# Recognising an immunity protein: a nanobody's loops, residue by residue

The target is immunity protein 8 of a polymorphic toxin system from Roseibium, possibly one domain of it, and the binder is a nanobody; residues are numbered sequentially along each chain shown.

Target sequence: MTGKLYVVRWEFSYAGNGFQPIFDIREIPPADDLTMLARLTINDTGKFYGDDFGITILCGRDRYNVRQSGKQKASWKFIKCERFDPDEVEAQILALVDRCASDRFEQWMDCLRKHFNWEYEGMKPAPY

Starting nanobody, the first current lead: QVQLQESGGGLVQAGGSLRLSCAASGSIFTPDVMGWYRQAPGKQRELVAHSFLGDITNYADSVKGRFTISRDNAKNTVYLQMNSLKPEDTAVYYCNAKEYRNQFLKYNYWGQGTQVTVSS

Both the structures and the effects described here are computed by a structure prediction model, not measured, and real binding may differ.

## The tip of the third loop

The first design changes phenylalanine 104 to leucine. Incorporating this mutation is expected to boost affinity. Position 104 lies in CDR3, where the phenylalanine rests against Arg39, Asp52, Phe53, Gly54 and Glu119 of the target. Leucine keeps all of these neighbours except Phe53. Nearby, the binder's Asp32 now touches Trp76, its Asn102 adds a hydrogen bond to the backbone of Trp118, and its Gln103 reaches Lys77. A likely reason is size: a compact aliphatic side chain may suit this largely polar patch better than a bulky ring. Leucine 104 is carried forward.

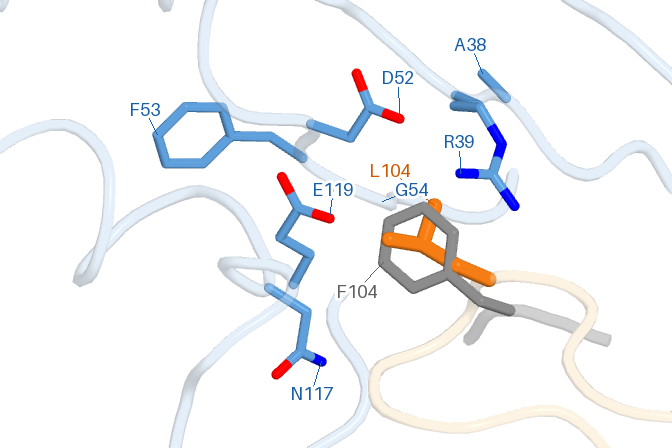
Phenylalanine 104 to leucine, with the old side chain in gray, the new one in orange and target residues, including Arg39, Asp52, Phe53 and Glu119, in blue. In every panel, a dashed line is a polar contact in that particular model; the text goes by what most predictions agree on, which may be fewer bonds.

The next design changes glutamine 103 to valine. Under this variant, interaction with the target is predicted to be strongly disfavoured. The glutamine, next door in CDR3, lies against the target's Gly54, Ile55, Trp76 and Lys77, and hydrogen-bonds with Thr56, Asn117 and the backbone of Lys77. Valine packs against Leu37, Gly54, Trp76 and Asn117 but makes none of those hydrogen bonds. The binder's Asn102 also leaves Asn117, and the backbone of its Leu105 gives up a hydrogen bond to Arg39. Valine's side chain has no polar group, so the lost bonds may contribute, though the contacts alone do not establish that they account for so large a drop. Glutamine 103 stays.

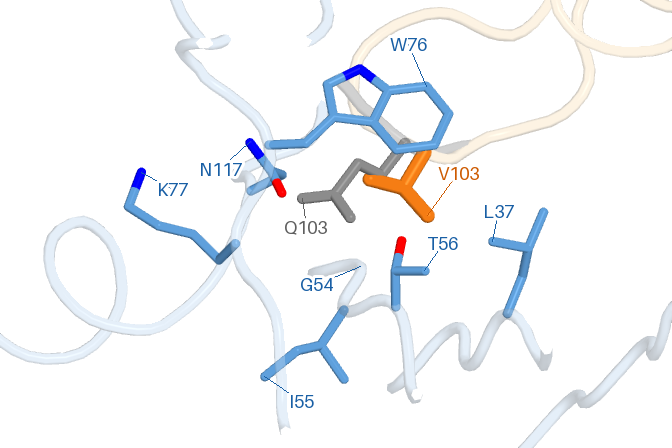
Glutamine 103 to valine, near target residues Ile55, Thr56, Trp76, Lys77 and Asn117.

## The second loop beside Ala15

The next design changes asparagine 58 to serine. What happens to predicted binding with this mutation is that it stays put, more or less. Asparagine 58 sits in CDR2 and leans on the target's Ala15. The shorter serine has no steady contact with the target, and the binder's Ile56 also drops its contact with Thr35. Since so little changes in the prediction, the asparagine's touch on Ala15 is probably worth little in this setting. The current lead keeps asparagine 58.

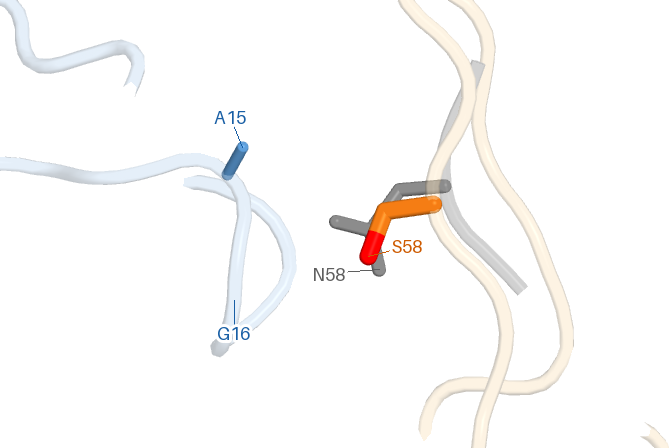
Asparagine 58 to serine, beside target residues Ala15 and Gly16.

The next design changes histidine 50 to asparagine. The outcome of this mutation is a predicted gain in binding to the target. Histidine 50, also in CDR2, packs against Ala15 and Phe19 of the target and hydrogen-bonds to the backbone of Ala15. Asparagine keeps the hydrogen bond and gives up the packing. Elsewhere, the binder's Asn58 gains its own hydrogen bond to the Ala15 backbone and its Arg101 meets Met123, while Ile56 loses Thr35 and the Leu105 backbone loses its bond to Arg39. With gains and losses on both sides, the contacts do not clearly explain the improvement; a smaller polar side chain may simply fit more easily here. Asparagine 50 joins leucine 104 in the current lead.

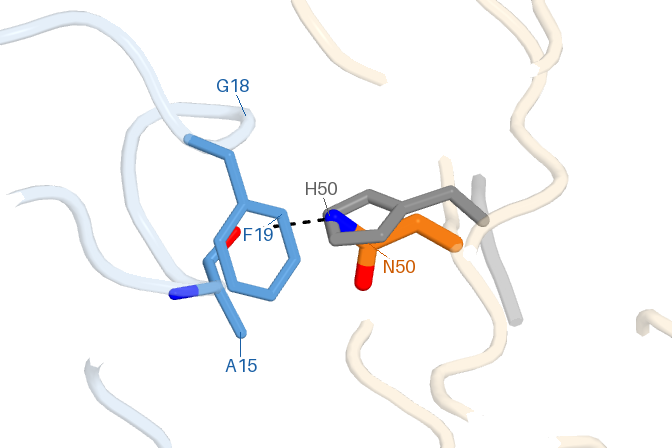
Histidine 50 to asparagine, beside target residues Ala15, Gly18 and Phe19.

## The third loop between Leu37 and Glu121

The next design again changes glutamine 103 to valine, this time with asparagine 50 in place. Looking at this mutation, the predicted binding verdict is neutral. As before, the side chain's hydrogen bonds to Thr56, Asn117 and the Lys77 backbone disappear. Valine packs against Leu37, Gly54, Ile55, Trp76 and Asn117. The binder's Asn102 gains contacts with Trp118 and Glu119, but its Arg101 leaves Met123 and its Leu104 leaves Asp52 and Gly54. The same exchange on the earlier lead is predicted to be very costly, so its effect appears to depend on the rest of the design, and the contacts do not say why. Glutamine 103 remains in the lead.

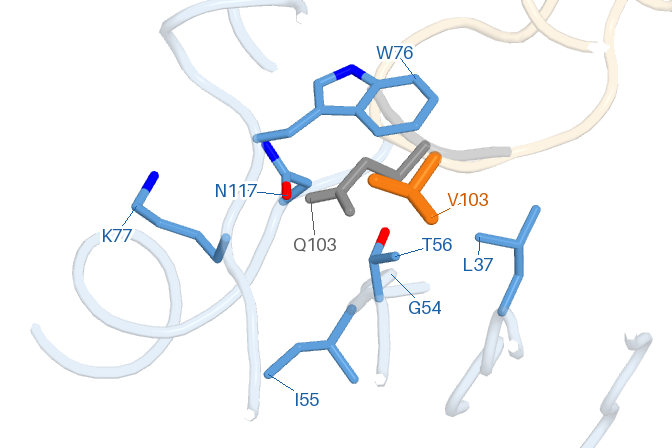
Glutamine 103 to valine in the lead carrying asparagine 50, near target residues Leu37, Ile55, Thr56, Trp76 and Asn117.

The next design changes tyrosine 100 to phenylalanine. This variant of the binder is predicted to engage the target about as strongly as the current lead does. Tyrosine 100, in CDR3, packs on the target's Leu37 and Trp76. Phenylalanine keeps both and adds Phe19. Around it, the binder's Leu47 touches Asn17 and Asn102 touches Glu119, while Phe52 loses Thr56, Asn58 loses its bond to the Ala15 backbone and Arg101 loses Met123. The two side chains differ only by a hydroxyl, and the aromatic ring probably does most of the work at this position. Tyrosine 100 stays in the lead.

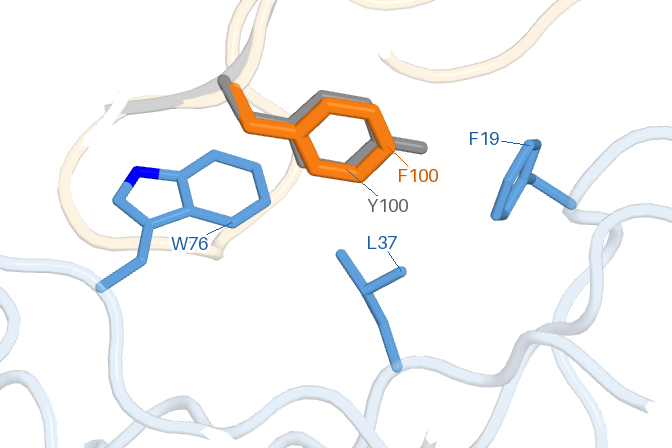
Tyrosine 100 to phenylalanine, near target residues Phe19, Leu37 and Trp76.

The next design changes asparagine 102 to leucine. Incorporating this mutation is not expected to alter affinity noticeably. This CDR3 asparagine packs on the target's Asn117 and hydrogen-bonds to the backbone of Trp118, Glu119 and Glu121. Leucine cannot form those side-chain bonds; it keeps Asn117 and packs on Glu121 instead. That so polar a set of contacts can be exchanged at no clear predicted cost suggests that the hydrogen bonds add little net benefit, perhaps because packing makes up for them. The current lead keeps asparagine 102.

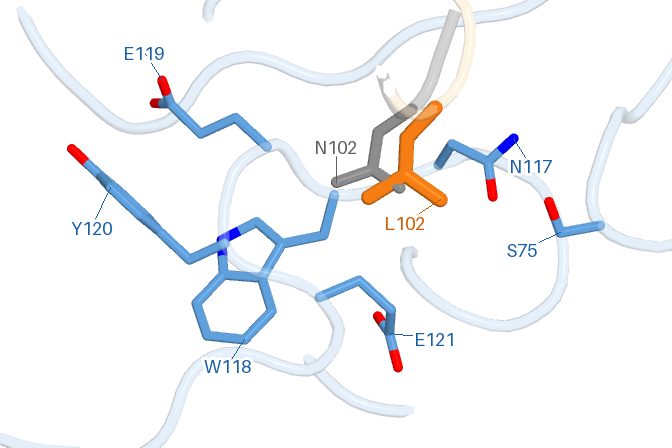
Asparagine 102 to leucine, near target residues Asn117, Trp118, Glu119 and Glu121.

## The first and second loops over Lys73, Trp76 and Val66

The next design changes leucine 53 to isoleucine. Under this variant, interaction with the target is predicted to be essentially unaffected. Leucine 53, in CDR2, rests on Lys73 and Trp76 of the target. Isoleucine stays on Trp76 but trades Lys73 for Val66. The two side chains are equally large and equally greasy, which probably explains why the swap makes so little difference. Leucine 53 is retained.

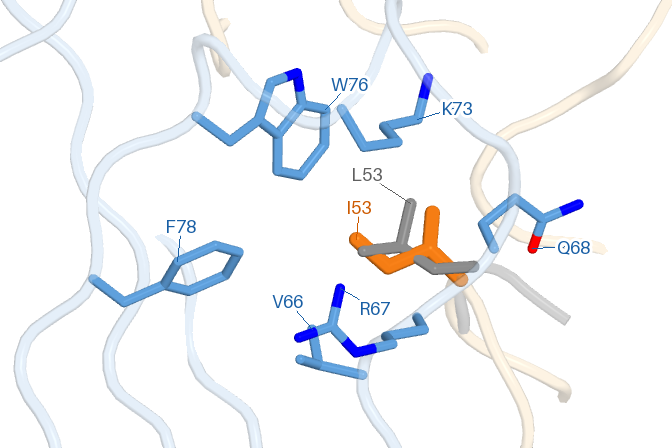
Leucine 53 to isoleucine, near target residues Val66, Lys73 and Trp76.

The next design changes isoleucine 56 to aspartate. What happens to predicted binding with this mutation is that it goes down, and by a large margin. In the lead, this CDR2 isoleucine packs on the target's Asp62, Asn65 and Val66. With aspartate, the model no longer settles on a trustworthy placement of the binder, so there are no new contacts to interpret. The likeliest reason is that a charged side chain cannot replace the isoleucine's greasy packing. Isoleucine 56 stays.

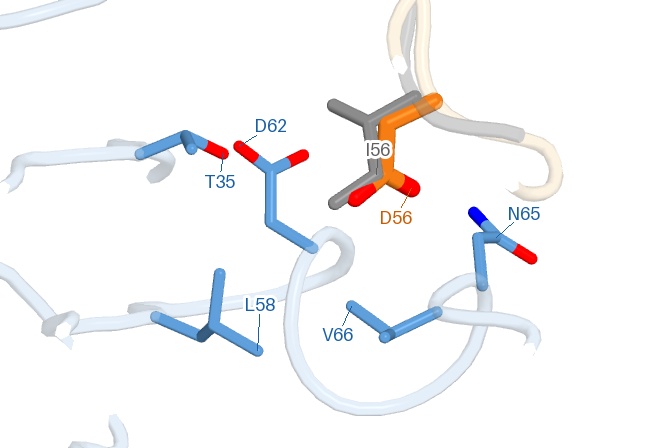
Isoleucine 56 to aspartate, with the variant laid onto the earlier design's pose, near target residues Asp62, Asn65 and Val66.

The next design changes phenylalanine 52 to tyrosine. The outcome of this mutation is a large predicted loss of binding to the target. Phenylalanine 52 lies in CDR2 and touches Phe19, Thr35, Leu37, Thr56 and Trp76 of the target. The tyrosine variant has no reliable predicted arrangement, so the fate of each contact is unknown. Tyrosine keeps the ring but adds a polar hydroxyl, which may be poorly accommodated among these mostly greasy neighbours. The lead keeps phenylalanine 52.

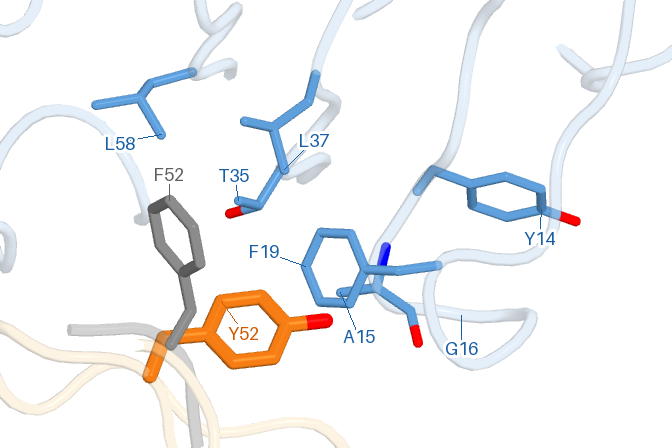
Phenylalanine 52 to tyrosine, with the variant laid onto the earlier design's pose, near target residues Phe19, Thr35 and Leu37.

The next design changes aspartate 32 to asparagine. Looking at this mutation, the predicted binding verdict is strongly unfavorable. Aspartate 32, in CDR1, forms a salt bridge with the target's Lys73 and also packs on Trp76. Asparagine is almost the same size but carries no charge, so it cannot form that salt bridge. The model finds no dependable position for this variant either. Losing the charge that pairs with Lys73 is the probable cause. Aspartate 32 stays in the lead.

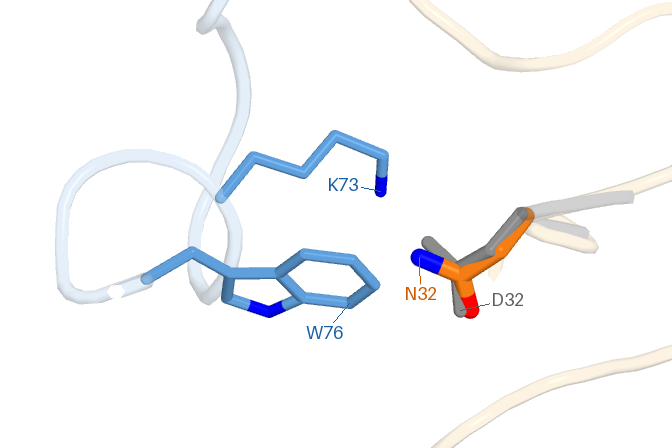
Aspartate 32 to asparagine, with the variant laid onto the earlier design's pose, near target residues Lys73 and Trp76.

The next design returns to isoleucine 56 and changes it to serine. This variant of the binder is predicted to engage the target far less strongly than the current lead does. The isoleucine's neighbours are again Asp62, Asn65 and Val66, and once more the prediction gives no placement firm enough to read contacts from. Serine is small, polar and uncharged, so charge cannot be the problem here; the loss of greasy bulk probably is. Isoleucine 56 is kept.

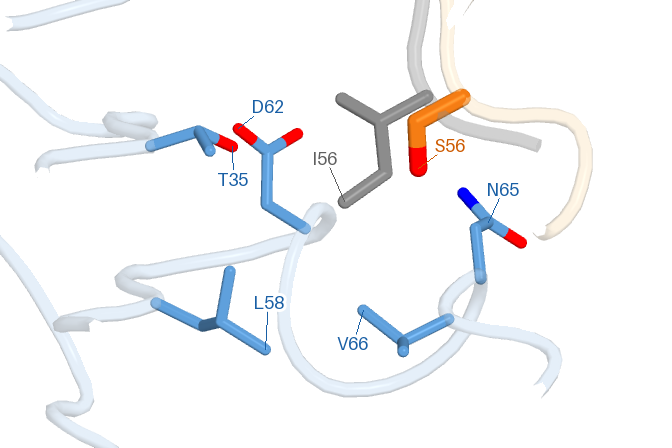
Isoleucine 56 to serine, with the variant laid onto the earlier design's pose, near target residues Asp62, Asn65 and Val66.

The next design changes asparagine 58 to tryptophan. Incorporating this mutation is expected to boost affinity. In the current lead, asparagine 58 packs on the target's Ala15 and hydrogen-bonds to its backbone. Tryptophan gives up that bond but packs on both Ala15 and Gly16, and the binder's Lys98 gains a hydrogen bond to the backbone of Gly18. A large aromatic surface probably covers this small-residue loop better than asparagine does. Tryptophan 58 enters the lead alongside leucine 104 and asparagine 50.

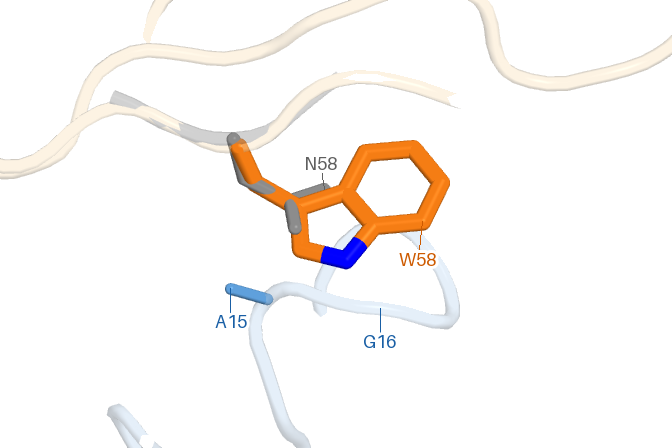
Asparagine 58 to tryptophan, near target residues Ala15 and Gly16.

The next design changes isoleucine 56 to lysine. Under this variant, interaction with the target is predicted to be strongly disfavoured. Lysine is long and positively charged, and the target's Asp62 is close to this position, yet the model reaches no confident arrangement in which the two might pair. As with aspartate and serine, the common factor is the loss of a compact greasy side chain against Asp62, Asn65 and Val66. Isoleucine 56 remains.

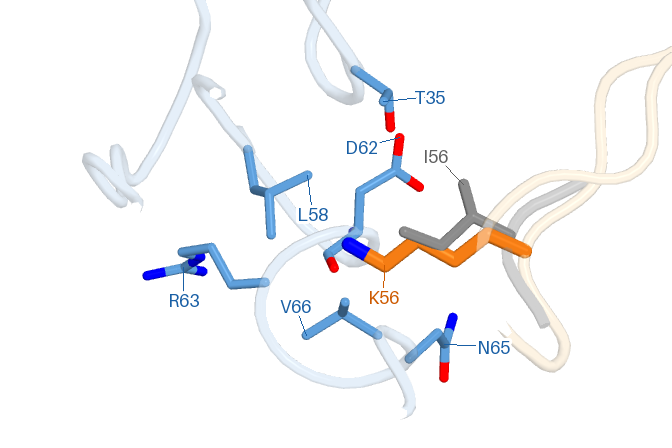
Isoleucine 56 to lysine, with the variant laid onto the earlier design's pose, near target residues Asp62, Asn65 and Val66.

## The third loop's tip and the second loop's edge

The next design changes leucine 104 to isoleucine. What happens to predicted binding with this mutation is that it stays about where it is. Leucine 104 packs on the target's Arg39, Asp52, Gly54 and Glu119. Isoleucine keeps three of these and exchanges Gly54 for Phe53, while the binder's Asn102 gains a contact with Glu119. Both are aliphatic side chains of the same size, which probably explains the close match. Leucine 104 stays.

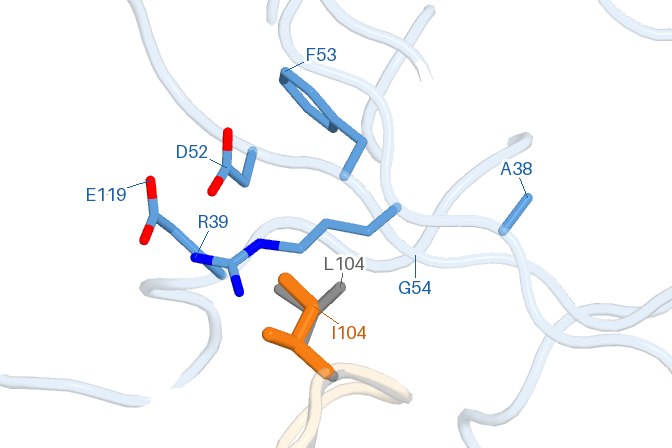
Leucine 104 to isoleucine, near target residues Arg39, Asp52, Phe53, Gly54 and Glu119.

The next design changes glutamine 103 to tyrosine. The outcome of this mutation is no real change in predicted binding to the target. Tyrosine keeps hydrogen bonds to Thr56 and the Lys77 backbone, adds one to the Thr56 backbone, and packs on Leu37 and Thr56 as well as most of the glutamine's former neighbours. It loses the bond to Asn117, which the binder's Asn102 picks up. In exchange, Asp32 and Leu53 lose Trp76, and Leu47 loses Gly18. The new local contacts may be offset by those lost elsewhere. The lead retains glutamine 103.

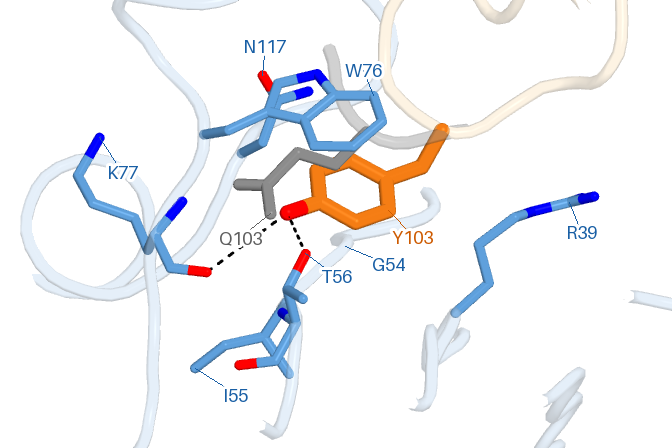
Glutamine 103 to tyrosine, near target residues Ile55, Thr56, Trp76, Lys77 and Asn117.

The next design changes aspartate 55 to glycine. Looking at this mutation, the predicted binding verdict is unfavorable. Aspartate 55, at the edge of CDR2, packs on the target's Arg67 and forms a salt bridge with it. Glycine has no side chain to do either and comes only marginally close to Asn65. The binder's Leu53 gains Val66 and its Asn102 gains Glu119, but its Gln103 loses the hydrogen bond to Asn117. The missing charge opposite Arg67 is the likeliest cause. Aspartate 55 stays.

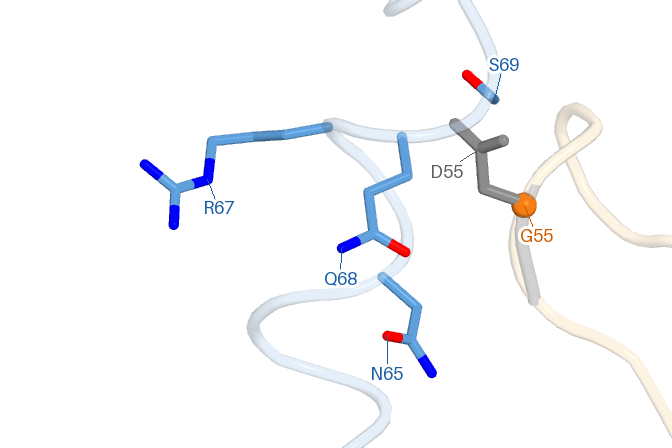
Aspartate 55 to glycine, near target residues Asn65 and Arg67.

The best design overall is therefore the lead carrying leucine 104, asparagine 50 and tryptophan 58, and it is predicted to bind far better than the starting nanobody.

Final nanobody: QVQLQESGGGLVQAGGSLRLSCAASGSIFTPDVMGWYRQAPGKQRELVANSFLGDITWYADSVKGRFTISRDNAKNTVYLQMNSLKPEDTAVYYCNAKEYRNQLLKYNYWGQGTQVTVSS

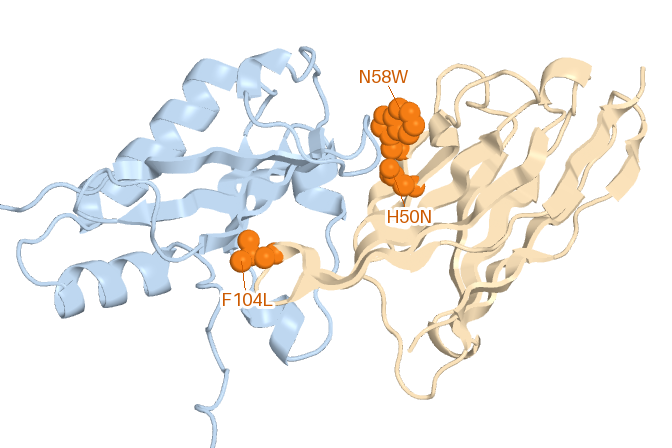
The whole final complex, with the target in pale blue, the binder in pale orange and the side chains that differ from the start as orange spheres.

## What this target wants from a binder

The predictions favor a binder that meets the target's Asp62, Asn65 and Val66 with a greasy side chain. Isoleucine 56 does this, and aspartate, serine and lysine are all predicted to fail badly in its place. They also favor phenylalanine at position 52, among Phe19, Thr35, Leu37, Thr56 and Trp76, where even an added hydroxyl is predicted to be costly.

Negative charge is favored opposite the target's two basic residues: aspartate 32 facing Lys73 and aspartate 55 facing Arg67. Only one replacement was tried at each, with a larger predicted loss at position 32.

Beside Ala15 and Gly16, the predictions favor a broad aromatic side chain at position 58; serine and asparagine there look about equal, at least with histidine at position 50. At position 50 itself, asparagine is preferred to histidine, for reasons the contacts leave open. At position 104, a mid-sized aliphatic side chain is favored, with leucine and isoleucine nearly interchangeable and phenylalanine weaker than leucine.

Other positions look more forgiving. Leucine or isoleucine serves at 53, tyrosine or phenylalanine at 100, and asparagine or leucine at 102. Position 103 calls for caution: tyrosine matches glutamine in the later lead, but valine is predicted to be harmful in one lead and neutral in another.

What the predictions advise against, then, is placing polar or charged groups at position 56, adding a hydroxyl at 52, and removing the acids at 32 and 55. They also advise against judging a mutation by its number of hydrogen bonds alone, since several are lost at position 102 with no clear predicted penalty.